The target was ribosomal protein L7/L12 of the Tolypothrix 50S subunit: MSSPPAEITVECPQCGQYYDAWYRPSLNFMLEDFDDEYIERVSTSTCPYCGCKASLGVLIVNKTGDFNFQLPQANFRRKDEEAMCSIKIESFDSSKRLDVMKVLREITGLGLMEVKSLLDNIPEIIMRDIEQRKAELFKRDLEAAGAEISLKCF

The starting design was a 93-residue minibinder: QSEEDWAEFTSLALELLVNFRRAAKKGEKVSVSAFRAVRRLVRFFKKLSDGEAEEIAKKAYDIVKKISHDPDSMEKDLKKLKKLLKELAKILV

Computed backbone of the complex, before any changes:
């Protein structure tokens, strides 16, 4: 069975900028014929900022029913899925150091020495690959404790 | 089987493969994105009440759980993941 088009956000493998695209995750040759130009068109995207053409991957079901996964070159996520974020502590109110440390221990599960080291080396990314909703909750809690937080979400 | 189920499976499978490879190449021990994809695959087949497929998805989960940074082990694990995903695709079709 061939997949309908899926809308995605792509991280350009060349320049690192994010852009919207679409692809068909699977093509079933038992149901339809596809020429190579069509397969390329529905399984690649071109970065609008730098012109890099990147493979988005595809599952091919050939005429004998065998499956072949062609891996993506670029990282991407579906637009109907929650973005993943990194959380960076930029600075904190020095008078609230203990309050920030308490919240950091609660959200990261790190020990006291690790948290102290993080704060001694800011600006620092404290967490990676966090779902956006959860990252925003952590940002809120850290800001309430006296920290300045930035999120980079993808 | 529905087109929606196939579309979700294929999207999750490709997401799993790309994030596993990225994490392995970058020396990361864990990929939340790969974990999310494989956990959703396990739940997906559990919801379909297919015990054999659920067990295959759990084998994929075990591979994602401990990403090796050794280049030979990384390629071997990636091949295992592709094979498991092909088996799941056959069951779904």
């Amino acid at each position: 069975m061939s997949s309908p088009p899926a809308e995605i956000t792509v991280e350009c493998p060349q320049c690192g900028q994010y852009y919207d695209a679409w692809y068909r995750p699977s093509l079933n040759f038992m149901l339809e014929d596809f020429d190579d130009e069509y397969i390329e068109r529905v399984s690649t995207s071109t970065c609008p900022y730098c012109g890099c053409k990147a493979s988005l991957g595809v599952l091919i079901v050939n005429k004998t029913g065998d499956f072949n996964f062609q891996l993506p070159q670029a990282n991407f996520r579906r637009k109907d899925e929650e973005a993943m974020c990194s959380i960076k502590i930029e600075s904190f109110d020095s008078s609230k150091r203990l309050d920030v440390m308490k919240v950091l221990r609660e959200i990261t599960g790190l020990g006291l020495m690790e948290v102290k080291s993080l704060l001694d080396n800011i600006p620092e990314i404290i967490m990676r690959d966090i779902e956006q909703r959860k990252a925003e909750l952590f940002k809120r809690d850290l800001e309430a404790a006296g920290a300045e937080i930035s999120l980079k979400c993808f | 089987q529905s087109e929606e189920d196939w579309a979700e499976f294929t999207s999750l499978a490709l997401e799993l493969l790309v994030n596993f490879r990225r994490a392995a190449k970058k020396g990361e021990k864990v990929s939340v994105s790969a974990f999310r994809a494989v956990r959703r695959l396990v739940r997906f087949f559990k919801k379909l009440s297919d015990g054999e497929a659920e067990e295959i998805a759990k084998k994929a989960y075990d591979i994602v759980k401990k990403i090796s940074h050794d280049p030979d082990s990384m390629e071997k694990d990636l091949k295992k993941l592709k094979k498991l995903l092909k088996e799941l695709a056959k069951i779904l079709v």

Binder helix 1 lay across target strands and loops, meeting Y23, P25, V58, L59, F69 and L71. Helix 4 shared this largely hydrophobic surface through target F67, F69 and L71, while helix 2 reached acidic target residues E81, E82 and D129. All structures and binding outcomes here were computed, and none was measured.

## Mutant 1: E15Q

Binder E15, in helix 1, sat near the like charge of target E81. Carrying E15Q, the binder was predicted to attach far more firmly. The glutamine hydrogen-bonded to target E81 and to the backbone of F76, against which it also packed. Exchanging repulsion for hydrogen bonds likely explained the gain, and this became the working design.

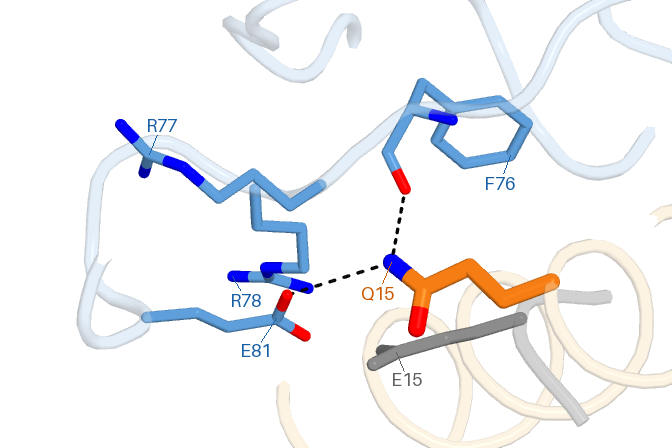
E15Q beside target F76, R77, R78 and E81, with the old side chain gray, the new one orange and the target blue. In every panel, a dashed line is a polar contact in that particular model; the discussion ignores those that don't recur across predictions.

## Mutant 2: E3R/L14M

In helix 1, E3 touched target M1, and L14 nestled among target Y23, P25, G57, V58, P72 and F76. Against the working design, this mutant lost on predicted affinity. R3 only grazed target M1, and M14 kept just Y23 and V58. Leucine may have fitted the pocket better, though neither edit was tested alone.

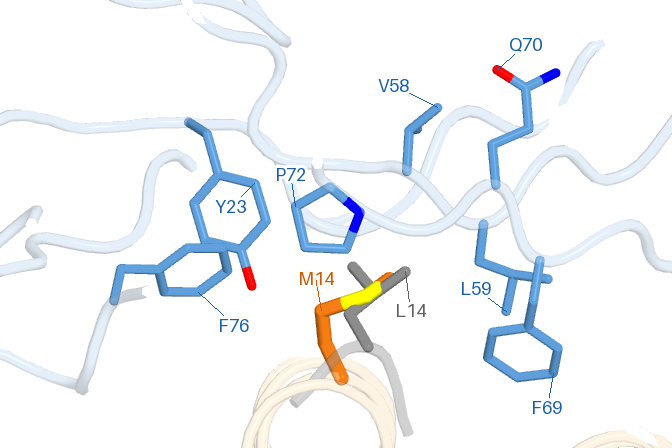
L14M among target Y23, V58, L59, F69, Q70, P72 and F76.

## Mutant 3: R22H/R40N

Binder R22 in helix 1 and R40 in helix 2 formed salt bridges with target E11 and E81, respectively. The modelled consequence was weakened binding. H22 hydrogen-bonded to the target Q73 backbone, while N40 found no lasting partner. Losing one or both bridges was the probable cost.

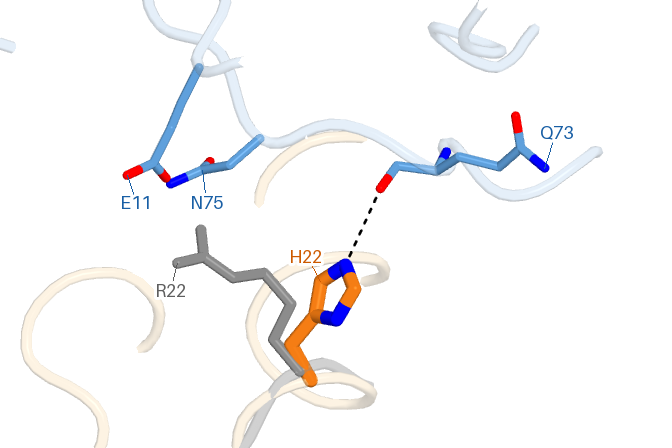
R22H with target E11, Q73 and N75.

## Mutant 4: E4D/V18L/K82I/L85K

In helix 1, E4 had no regular partner and V18 touched target P72, A74 and N75. In helix 4, K82 brushed target F69 and L71, and L85 rested on F69. Compared with the working design, the mutant showed a large loss of predicted affinity. The binder shifted, and none of the new residues held a contact. Placing the charge of L85K against an aromatic ring was one possible cause, inseparable here from the other edits.

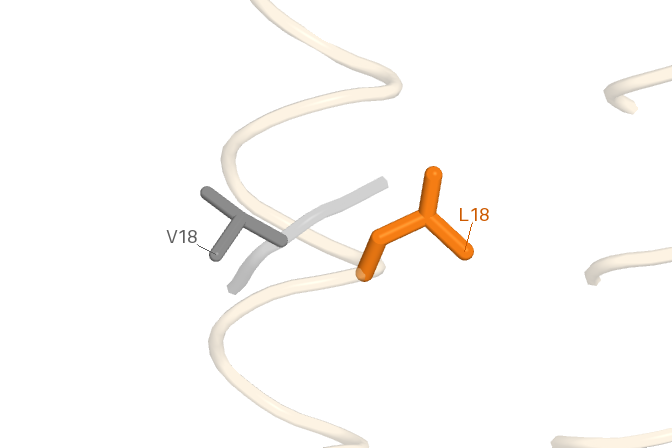
V18L with the two designs superimposed.

## Mutant 5: E4D

This edit alone shortened binder E4, which lacked a stable contact. In computed binding against the working design, it was a tie. D4 was equally unengaged, and binder R21 lost its hydrogen bond to the target P72 backbone without evident cost. The previous loss therefore probably involved the other edits. E4D was not kept.

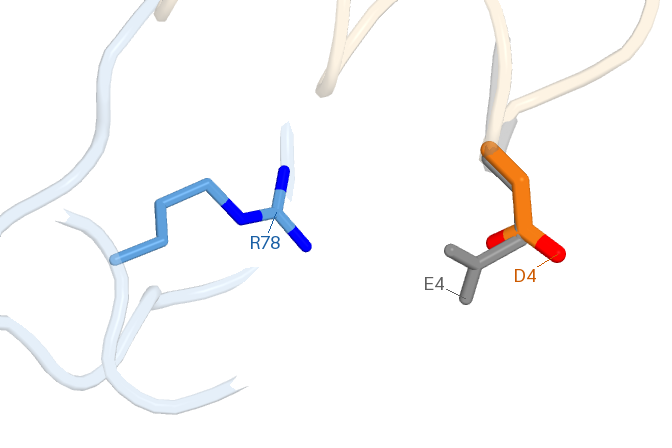
E4D near target R78.

## Mutant 6: L17E

Binder L17, in helix 1, lay against target F69 and L71. After L17E, the interface was expected to be far less stable. The binder could not be placed reliably, so no new contacts could be read. Burying a carboxylate between hydrophobic side chains was likely too costly.

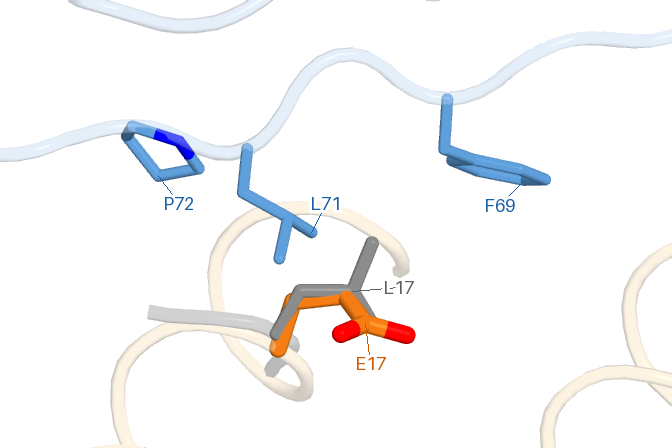
L17E with target F69, L71 and P72.

## Mutant 7: E8P/R22F

In helix 1, E8 skimmed target R78, and R22 paired with target E11. Carrying both edits, the binder was predicted to attach less firmly. P8 still skimmed R78, but F22 held no contact, and binder Q15 and N19 lost hydrogen bonds to target F76 and N75. The missing salt bridge, a helix strained by proline, or both could have been responsible.

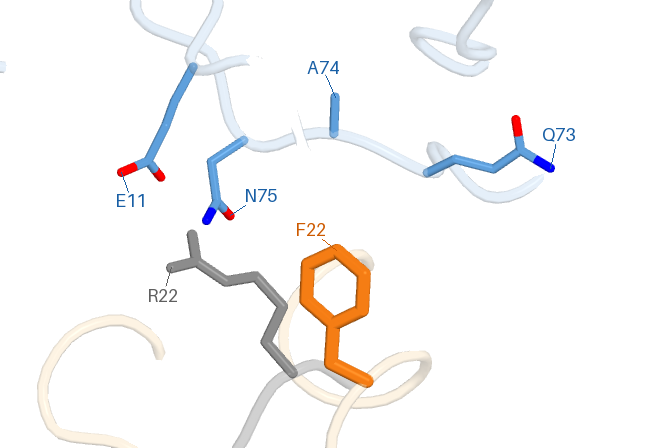
R22F with target E11, Q73, A74 and N75.

## Mutant 8: A7I/V18A/N19A/R36P

In helix 1, A7 grazed target S3, P25 and R78, V18 touched target P72, A74 and N75, and N19 hydrogen-bonded to N75. In helix 2, R36 met target M84 and bridged to D129. Against the working design, the mutant tied on predicted affinity and was not kept. I7 reached target P4, A18 retained P72, A19 brushed N75 and P36 met target R128. The lost contacts were perhaps dispensable, or offset by new packing.

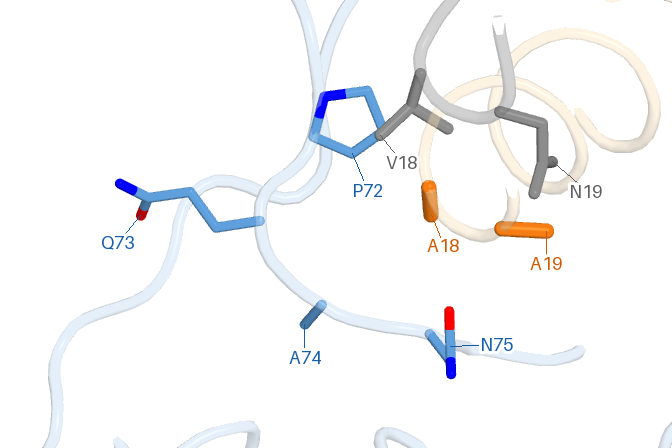
V18A/N19A beside target P72, Q73, A74 and N75.

## Mutant 9: E3L/L14M/L17M/N19G

Binder E3 touched target M1, L14 filled the pocket by target Y23 and V58, L17 met target F69 and L71, and N19 bonded to target N75. The computed consequence was greatly weakened binding. No trustworthy arrangement of the complex emerged. Changing both leucines may have spoiled the packing, and glycine may have loosened helix 1.

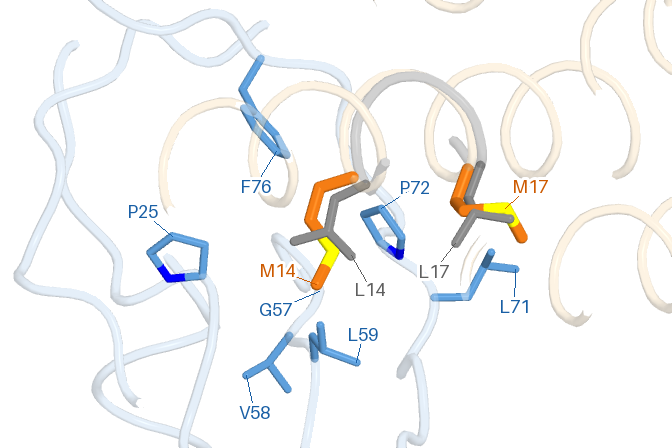
L14M/L17M overlaid on the working design, with target P25, V58, L59, L71, P72 and F76.

## Mutant 10: E3L/L17Q

Binder E3 again started on target M1, and L17 on target F69 and L71. Relative to the working design, the mutant showed a large loss of predicted affinity. Its position on the target was uncertain. Together with L17E, this suggested that even uncharged polarity suited position 17 poorly, although E3L could have contributed.

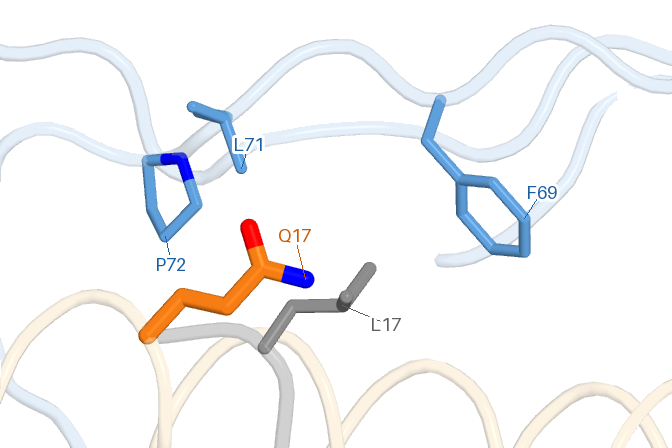
L17Q with target F69, L71 and P72.

## Mutant 11: V18Y/R21E

In helix 1, V18 touched target P72, A74 and N75, while R21 lay on target L71 and bonded to the P72 backbone. In predicted binding, the advantage went to the mutant. Y18 covered the target loop from P72 through N75, now including Q73, whereas E21 only grazed L71. The ring's broader packing plausibly outweighed the lost arginine contacts, though neither edit was isolated. Both joined the working design.

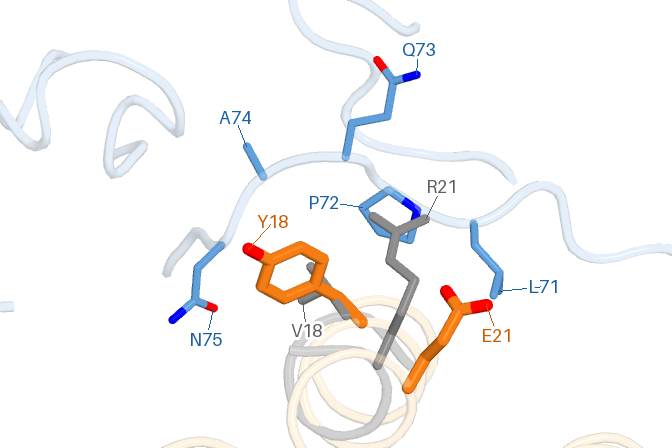
V18Y/R21E along target L71 through N75.

## Mutant 12: Q1V/R40K

Binder Q1, in the terminal loop, brushed target M1, and R40 bridged to target E81. The modelled interface was plausibly as stable as before. V1 remained marginal and K40 kept the salt bridge, suggesting that either positive side chain served. Neither edit was kept.

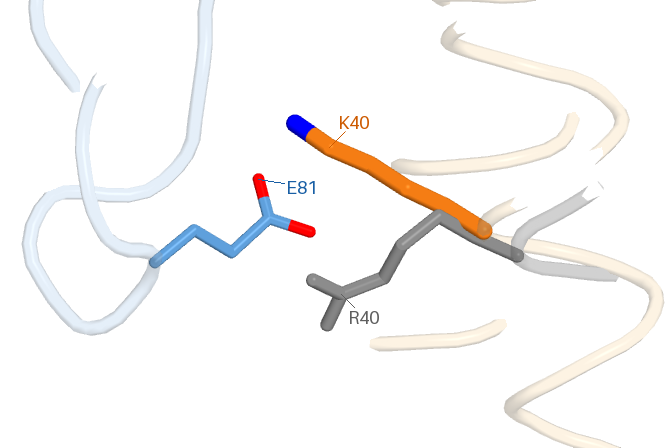
R40K with target E81.

## Mutant 13: V32S

Binder V32, in helix 2, rested against target D129. Carrying V32S, the binder was expected to attach about as firmly. Serine hydrogen-bonded to D129, apparently an even trade for the packing. The working design retained valine.

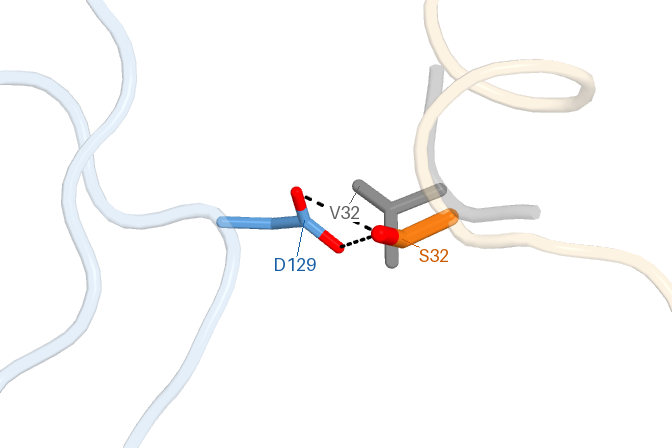
V32S with target D129.

## Mutant 14: W6Y/E8R/T10V/S33R

In helix 1, W6 hydrogen-bonded to target M1 and S26 and touched S3, L59 and F67. Binder E8 lay on target R78, and T10 on target P25, S26 and L59. In helix 2, S33 bonded to target N75. Against the working design, the mutant won on predicted affinity, and all four edits were carried forward.

Y6 kept the bond to target S26 and packing with M1 and S3, while V10 met target P25 and L59. R8 bridged to target D80, despite the nearby positive R78, and R33 bridged to target E11 while touching N75 and F154. New salt bridges and a less polar position 10 may have helped, but no single edit could be credited.

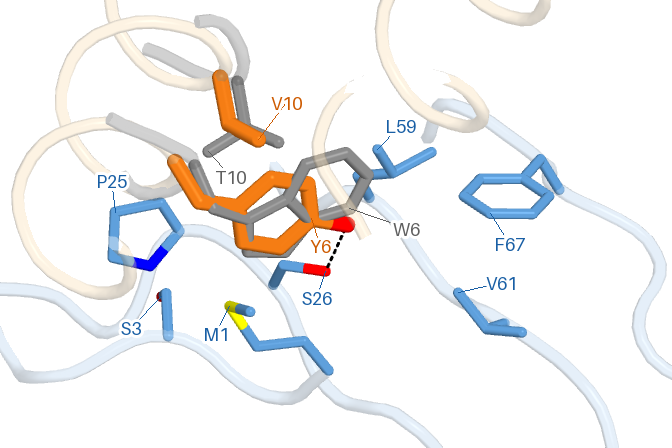
W6Y/T10V among target M1, S3, P25, S26, L59, V61 and F67.

## Mutant 15: L14I/L17F

Binder L14 now touched target Y23, G57, V58, F69 and P72, and L17 still met target F69 and L71. The predicted consequence was weakened binding. I14 exchanged target Y23 for F76, and F17 kept both partners. The contacts did not clearly explain the loss, though side-chain shape may have mattered.

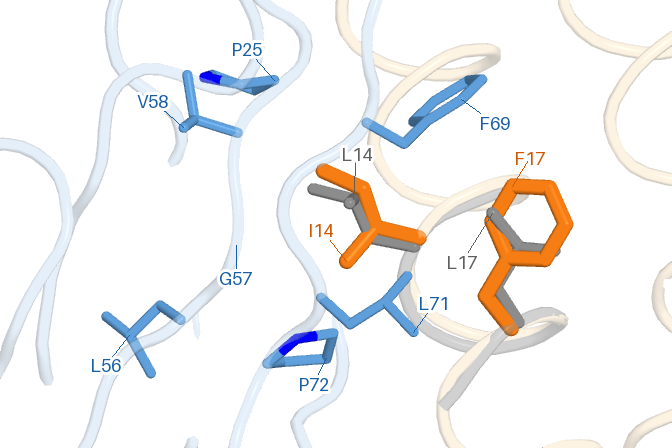
L14I/L17F among target P25, L56, G57, V58, F69, L71 and P72.

## What the target asked of a binder

The best design was mutant 14, carrying W6Y/E8R/T10V/E15Q/V18Y/R21E/S33R and predicted to bind far better than the start: QSEEDYARFVSLALQLLYNFERAAKKGEKVSVRAFRAVRRLVRFFKKLSDGEAEEIAKKAYDIVKKISHDPDSMEKDLKKLKKLLKELAKILV

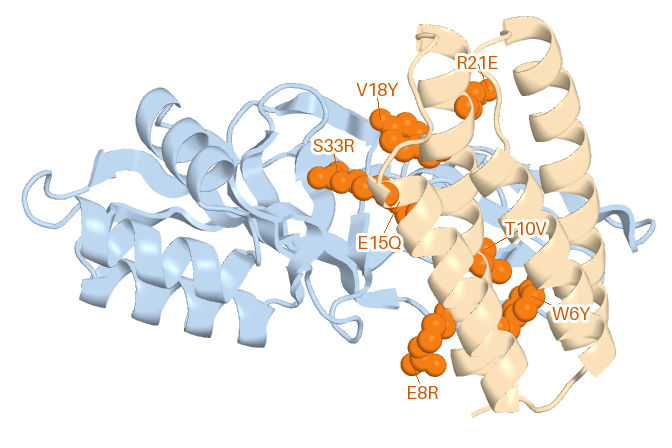
The final complex, with the target pale blue, the binder pale orange and side chains changed from the start as orange spheres.

The predictions favored a hydrophobic center, with binder L14 in the pocket by target Y23 and V58, L17 against target F69 and L71, and L85 and A89 over target F69 and F67. Beside it, they favored neutral, hydrogen-bonding glutamine at binder position 15 and, within combined edits, tyrosines at 6 and 18 and valine at 10. Around the edge, positive binder residues at 8, 33, 36 and 40 paired with target D80, E11, D129 and E81, respectively, while positions 1, 4 and 32 tolerated the changes tried.

The predictions most clearly disfavored negative charge at binder positions 15 and 17. Every mutant that replaced L14, L17, R22 or L85 also fared worse, so those residues seemed best left alone, although only L17 was changed in isolation.